The starting design is a 66-residue minibinder that lays two helices and a short strand against its target, an IS200/IS605 family transposase from Cyanophyceae.

Target sequence: MPEKYRHKTTSVTLINYHFVWIPKRRKKVLVGNVAIKLEELLYEKTKELECEILALEIMEDHVHLFVSCPPTLAPDQIMFRLKGYTSRVLRQEFPHLLRLPSMWTRSYFCGTAGDASSETIKKYIANQKTR

Starting binder: QVEEILELADGVLELASEVAELAEEEGFSDDEEFELAKERVREYYEERGIDEDDLRRMQGFVPSDQ

The predicted pose of the binder on its target:
Amino acid sequence: MPEKYRHKTTSVTLINYHFVWIPKRRKKVLVGNVAIKLEELLYEKTKELECEILALEIMEDHVHLFVSCPPTLAPDQIMFRLKGYTSRVLRQEFPHLLRLPSMWTRSYFCGTAGDASSETIKKYIANQKTR
Amino acid sequence: QVEEILELADGVLELASEVAELAEEEGFSDDEEFELAKERVREYYEERGIDEDDLRRMQGFVPSDQ
């Protein structure tokens, strides 16, 4: 067999992103049933994008998402798809969110990490709730 | 390296909180709030010695040129 395929499972074909973003005006709206629904929507949409959630923490006023994605998706595209979908469904399900001018700010944080750094980032995200 | 990125995430989140408070107090439009956030993040990176070439390699809070 040719040996040129022995590298097909390397992490080189995947990119791990750490995203952080906030509701518009950083309002503390990501609580209770909103947070539960947001988590469901993020898992659903990342799966549709062929991404895998490595860690997720939803705080009352911001989201930490650590996600493994195909290199064909730019960070702006990932955020556009996640924000657009979650905004539409959350505001439909929870009408009090219509008081916000929009669900999310336009901005976000994005950092990249290789597999060797992923455990550190997972611990950082997990510690957000104990702060 | 990854620790630096995590520290940046914490700092940017604190800046986002400050911008959100100011935007609510001053009644900023969406565009005004976004431009202020971009300016504050650039200033934050400059204070830490992070230039535009470093930003392209590190991927942080990226200004949008629309």
């Amino acid at each position: 067999m040719p040996e040129k395929y022995r590298h097909k499972t390397t992490s080189v074909t995947l990119i791990n992103y750490h995203f952080v973003w906030i509701p518009k005006r950083r309002k503390k709206v990501l609580v209770g049933n909103v947070a539960i629904k947001l988590e469901e929507l993020l898992y659903e949409k990342t799966k549709e994008l062929e991404c895998e959630i490595l860690a997720l923490e939803i705080m009352e006023d911001h989201v930490h998402l650590f996600v493994s994605c195909p290199p064909t998706l730019a960070p702006d595209q990932i955020m556009f798809r996640l924000k657009g979908y979650t905004s539409r469904v959350l505001r439909q399900e929870f009408p009090h969110l219509l008081r916000l001018p929009s669900m999310w700010t336009r901005s976000y944080f994005c950092g990249t990490a290789g597999d060797a750094s992923s455990e550190t980032i997972k611990k950082y995200i997990a510690n957000q709730k104990t702060r | 390296q990854v620790e630096e990125i995590l520290e940046l995430a914490d700092g940017v989140l604190e800046l986002a909180s400050e911008v959100a408070e100011l935007a609510e107090e001053e009644g900023f439009s969406d565009d005004e709030e976004f431009e202020l956030a971009k300016e504050r993040v650039r200033e934050y990176y400059e204070e830490r010695g992070i230039d535009e070439d470093d930003l392209r390699r590190m991927q942080g809070f990226v200004p949008s040129d629309q």

Every structure and outcome here is computed, and none has been tested by experiment.

The binder's first helix runs along the target: V2 meets target S117, T120 and I121, L6 and D10 meet target Y124, and A9 and V12 cover target F109. Farther on, the binder's acidic E24, D30 and E33 form salt bridges with a basic target loop, K24 to K27. Near the binder's tail, G60 and F61 lie beside the target strand that begins at Y108. Each mutant is made from and compared with the reference, the best design so far, which at first is this one.

What happens with D30P, in the binder's second helix, where the aspartate forms a salt bridge with target K24?

Prediction: The mutant ranks lower and cannot be placed reliably on the target. Proline removes the charge and restricts the backbone, and either could be responsible.

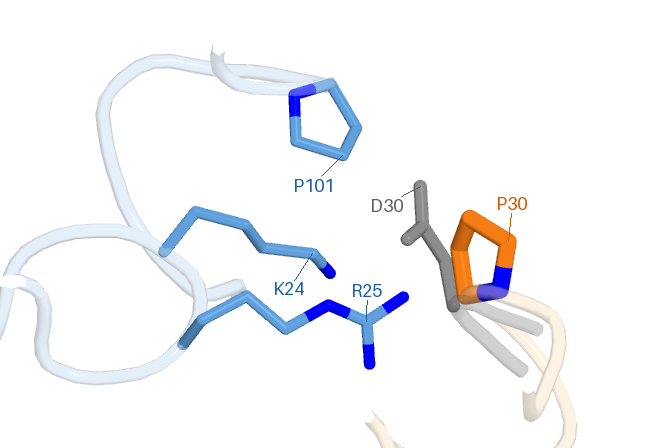
D30P near target K24, R25 and P101, with the old side chain gray, the new one orange and target residues blue. The close-ups each come from a single predicted structure, whose polar contacts are dashed; some don't hold up in repeat predictions, and the text doesn't count them.

How does L6M fare, given that this first-helix leucine rests against target Y124?

Prediction: It ranks about level with the reference, so leucine stays. The pose is uncertain, leaving it unclear whether the more flexible methionine keeps the contact.

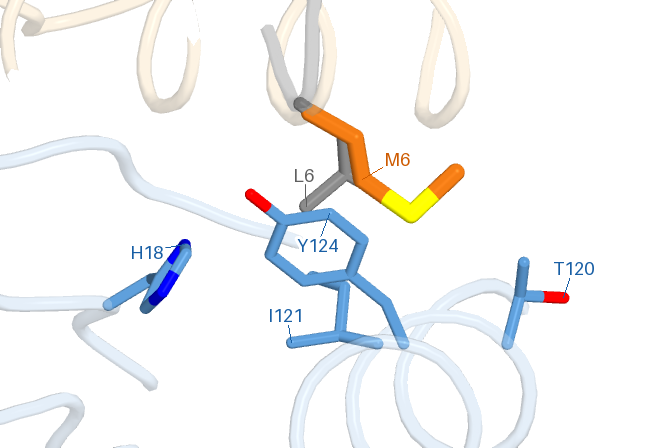
L6M beside target H18, T120, I121 and Y124.

The binder's last residue has no lasting contact with the target. What does Q66M do there?

Prediction: The ranking hardly moves, and the change is dropped. Methionine reaches target F80, but a hydrophobic contact from a presumably mobile chain end may be worth little.

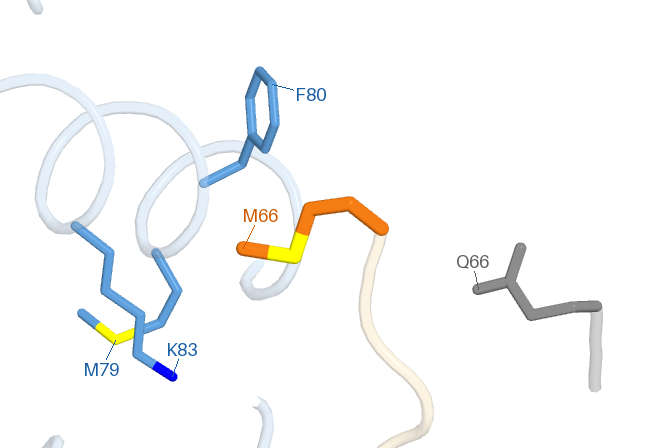
Q66M near target M79, F80 and K83, with the old binder laid onto the new pose.

In the binder's strand, F61 lies against target S107 and Y108. What follows from F61L?

Prediction: The two designs rank about equally, and F61 remains. Leucine touches the same pair, suggesting that an aromatic ring is not essential here.

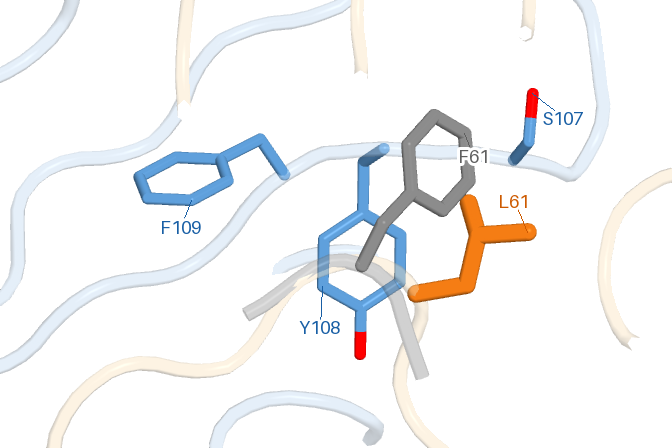
F61L with target S107, Y108 and F109.

What about E14L, which makes a hydrophobic residue of a first-helix glutamate that only grazes target R26?

Prediction: There is no clear shift in rank and no dependable pose. The glutamate is kept, though its marginal contact probably contributes little.

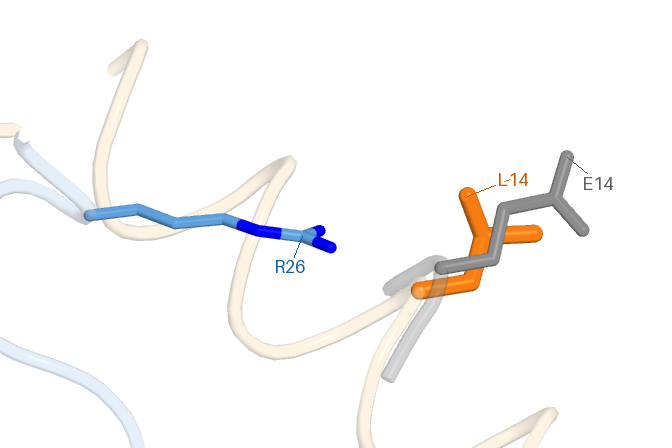
E14L next to target R26.

Early in the same helix, E3 brushes target T120. How does E3V compare?

Prediction: It roughly ties with the reference and is set aside. Its placement is too uncertain to show whether valine finds a partner.

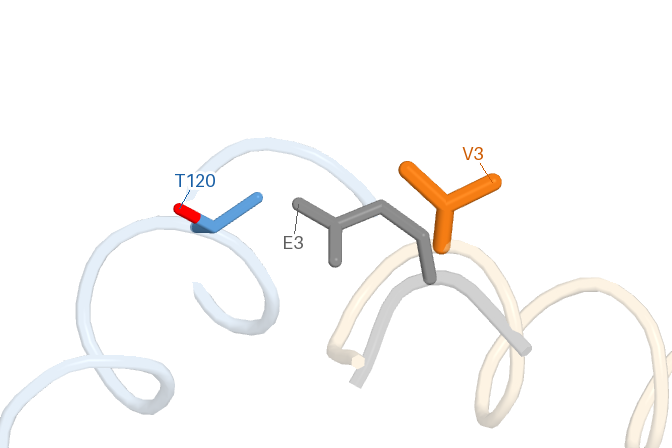
E3V next to target T120.

What if V2T, E3D, I5A and L6P come together? Binder V2 contacts target S117, T120 and I121, and L6 contacts target Y124. More faintly, E3 meets target T120, and I5 meets target F109, G111 and T112.

Prediction: The rank is about unchanged, and none is adopted. Proline might be expected to disturb the helix, but without a trustworthy pose the contacts cannot explain the tie.

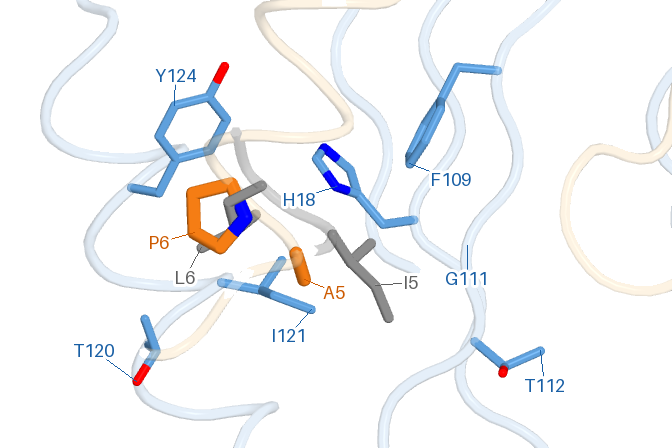
L6P and I5A among target H18, F109, G111, T112, T120, I121 and Y124.

Where does E3A land, trading the glutamate's slight contact with target T120 for a small, helix-friendly side chain?

Prediction: It lands about even, with its pose unresolved, and E3 stays. Since valine also makes little difference, this position seems to have little influence.

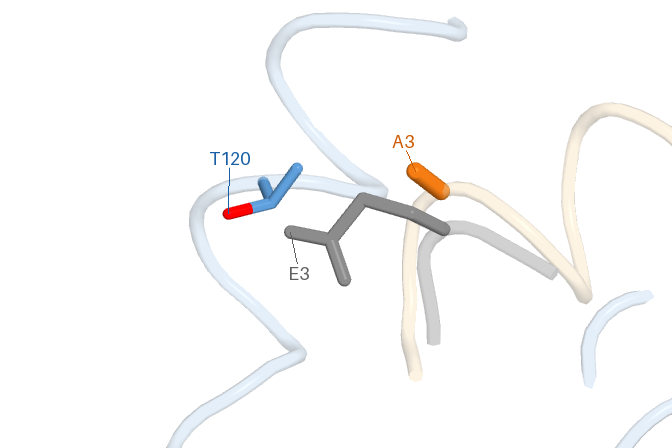
E3A beside target T120.

Midway along the first helix, the small, polar S17 sits against target R26. What is the effect of S17L?

Prediction: The mutant ranks higher and becomes the reference. Leucine keeps target R26 and adds target I22, plausibly filling a nonpolar space between the isoleucine and the arginine's hydrocarbon stem. Target R26 loses its contact and backbone hydrogen bond with binder L13, but gains a contact with binder A20 and a salt bridge with binder E21. Binder F61 also picks up target F109.

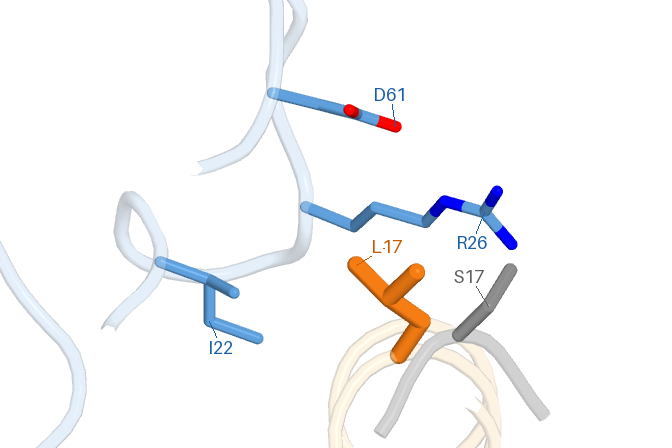
S17L with target I22, R26 and D61.

How do L17M, F34P, M58I and G60K fare as a group? L17 touches target I22 and R26, and second-helix F34 touches target R106 and S107. In the binder's loop, M58 skims target T112, to which G60 now makes a backbone hydrogen bond.

Prediction: They rank far lower, with no reliable pose, and are discarded. Proline within a helix and the loss of a flexible glycine are both suspects, but no single change can be blamed.

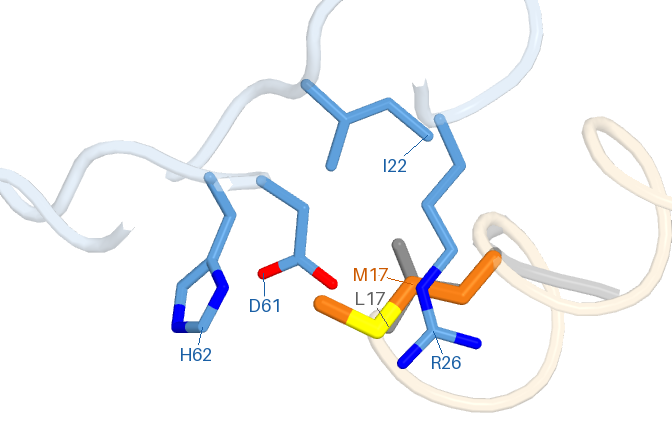
L17M near target I22, R26, D61 and H62.

What comes of V2L, enlarging the first-helix valine that meets target S117, T120 and I121?

Prediction: It ranks lower, so valine stays. Leucine meets the same residues, and binder E24 gains a contact with target K27, so the contacts do not explain the drop. A compact side chain may simply fit this target helix better.

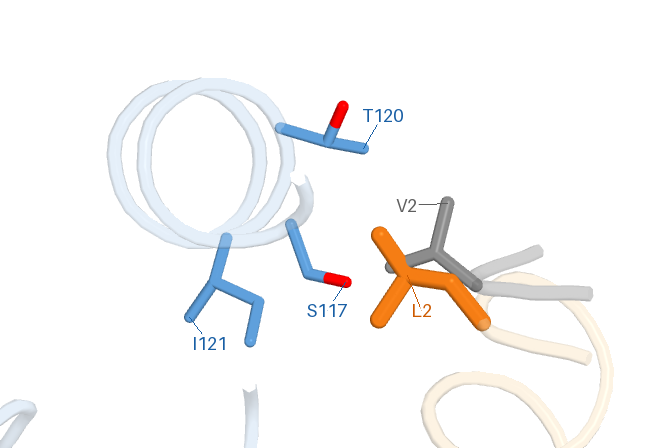
V2L against target S117, T120 and I121.

Second-helix E33 forms salt bridges with target K24 and R25. How does the design respond to E33A?

Prediction: It ranks far lower and has no convincing placement, so E33 is retained. Alanine cannot pair with either positive charge, and this lone change suggests that those bridges are an important anchor.

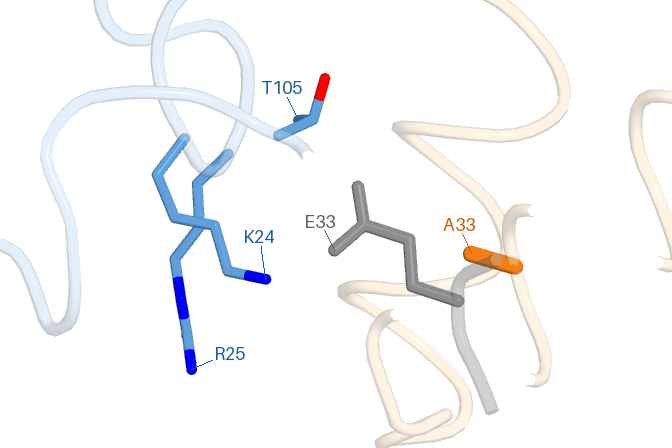
E33A near target K24, R25 and T105.

What happens when V2L joins L17A, Q59R and G60F? V2 lies against target S117, T120 and I121, and L17 against target I22 and R26. In the binder's loop, Q59 lightly touches target T112, A113 and G114, while G60 makes its backbone hydrogen bond to target T112.

Prediction: The combination ranks far lower, its pose in doubt, and the reference stands. V2L is unfavorable alone, and alanine probably gives up the packing of L17, but each change's share is unknown.

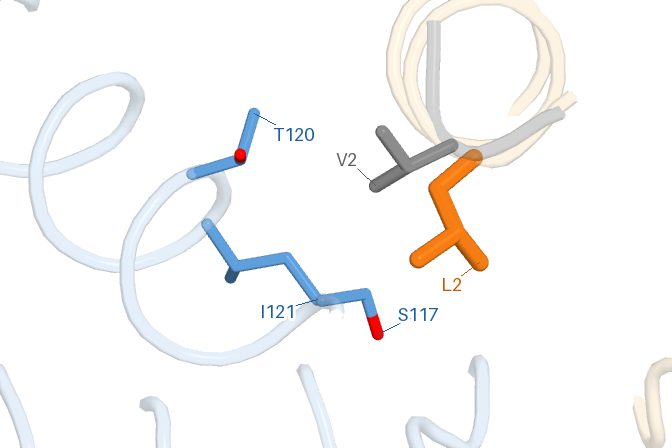
V2L with target S117, T120 and I121, the mutant laid onto the earlier design's pose.

First-helix A16 only just reaches target I22. What does the longer side chain of A16M do?

Prediction: This mutant ranks far higher and takes over as the reference. Methionine settles against target S107 and Y108, while binder P63 gains target Y108 and binder F61 loses target F109. The flexible, nonpolar chain likely fills a gap that alanine is too short to span.

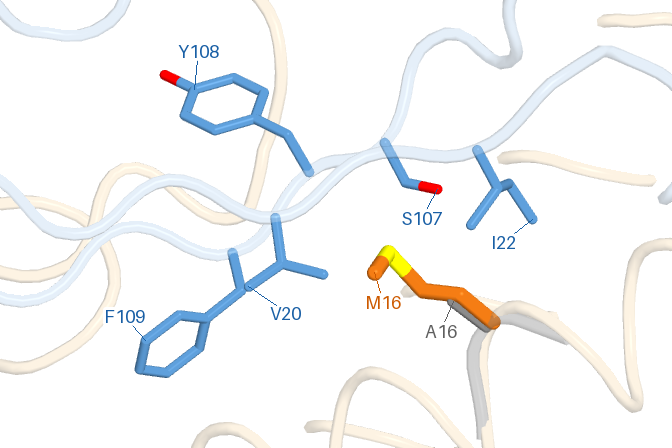
A16M among target V20, I22, S107, Y108 and F109.

Between the binder's helices, F28 makes a backbone hydrogen bond to target R25. How does F28Y compare?

Prediction: It ranks much the same and is not kept. The bond persists, as one would expect of an interaction that does not use the ring.

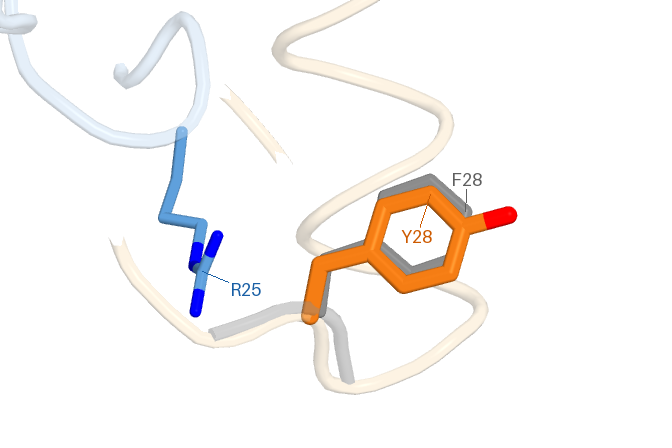
F28Y beside target R25.

What results from combining Q1N, I5L, M58Y and P63V? Q1 has no stable partner, first-helix I5 grazes target F109 and T112, loop residue M58 grazes target C110 and T112, and strand residue P63 rests on target S107 and Y108.

Prediction: The mutant ranks higher, and all four changes enter the reference. N1 still lacks a partner, L5 meets target G111, and Y58 lies against target P75 and D76. V63 touches target F109 and makes backbone-to-backbone hydrogen bonds with target C110 and T112, while binder V62 gains target P75 and C110. Valine favors strands and has the backbone NH that proline lacks, so better strand pairing is a plausible reason, though no mutant isolates it.

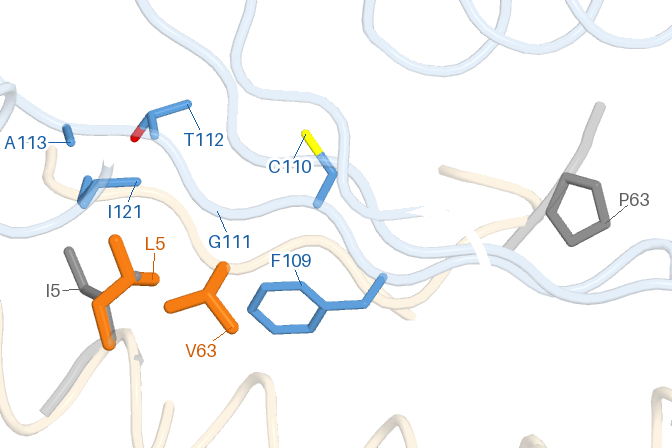
P63V and I5L near target F109 to A113 and I121, with the old binder laid onto the new pose.

Loop residue Q59 now touches target D76 and makes a backbone hydrogen bond to it. What does Q59K bring?

Prediction: The rank stays about level, and Q59 remains. Rather than pairing with the aspartate, lysine lies along target P75, C110 and T112, while binder V62 loses target C110. The gains and losses may cancel.

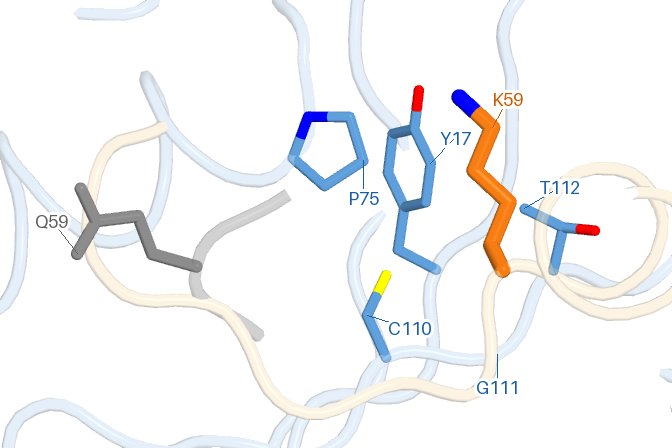
Q59K near target Y17, P75, C110, G111 and T112, with the old binder laid onto the new pose.

The best design overall carries Q1N, I5L, A16M, S17L, M58Y and P63V. It ranks far higher than the start, and its interface is predicted with confidence.

Final binder: NVEELLELADGVLELMLEVAELAEEEGFSDDEEFELAKERVREYYEERGIDEDDLRRYQGFVVSDQ

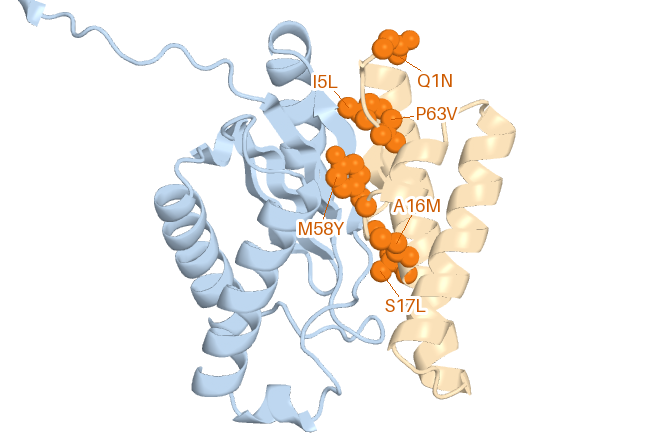
The final complex, with the target pale blue, the binder pale orange and side chains that differ from the start as orange spheres.

Against this target, the predictions favor a first helix with a well-filled hydrophobic face. The clearest gains come from methionine at binder position 16, reaching target S107 and Y108, and leucine at 17, against target I22 and R26. Valine is preferred to leucine at position 2.

They also favor acidic side chains facing the target's basic loop, with the strongest evidence for binder E33, accompanied by E21, E24 and D30. At the tail, they favor a strand that pairs with target Y108 to T112, with binder V63 and nearby Y58 supported only as part of a group.

The substitutions tried singly at binder positions 3, 6, 14, 28, 59, 61 and 66 make little difference. What the predictions advise against is removing the charge at 33, putting proline at 30 and, less certainly, putting proline at 34 or a large side chain in place of G60.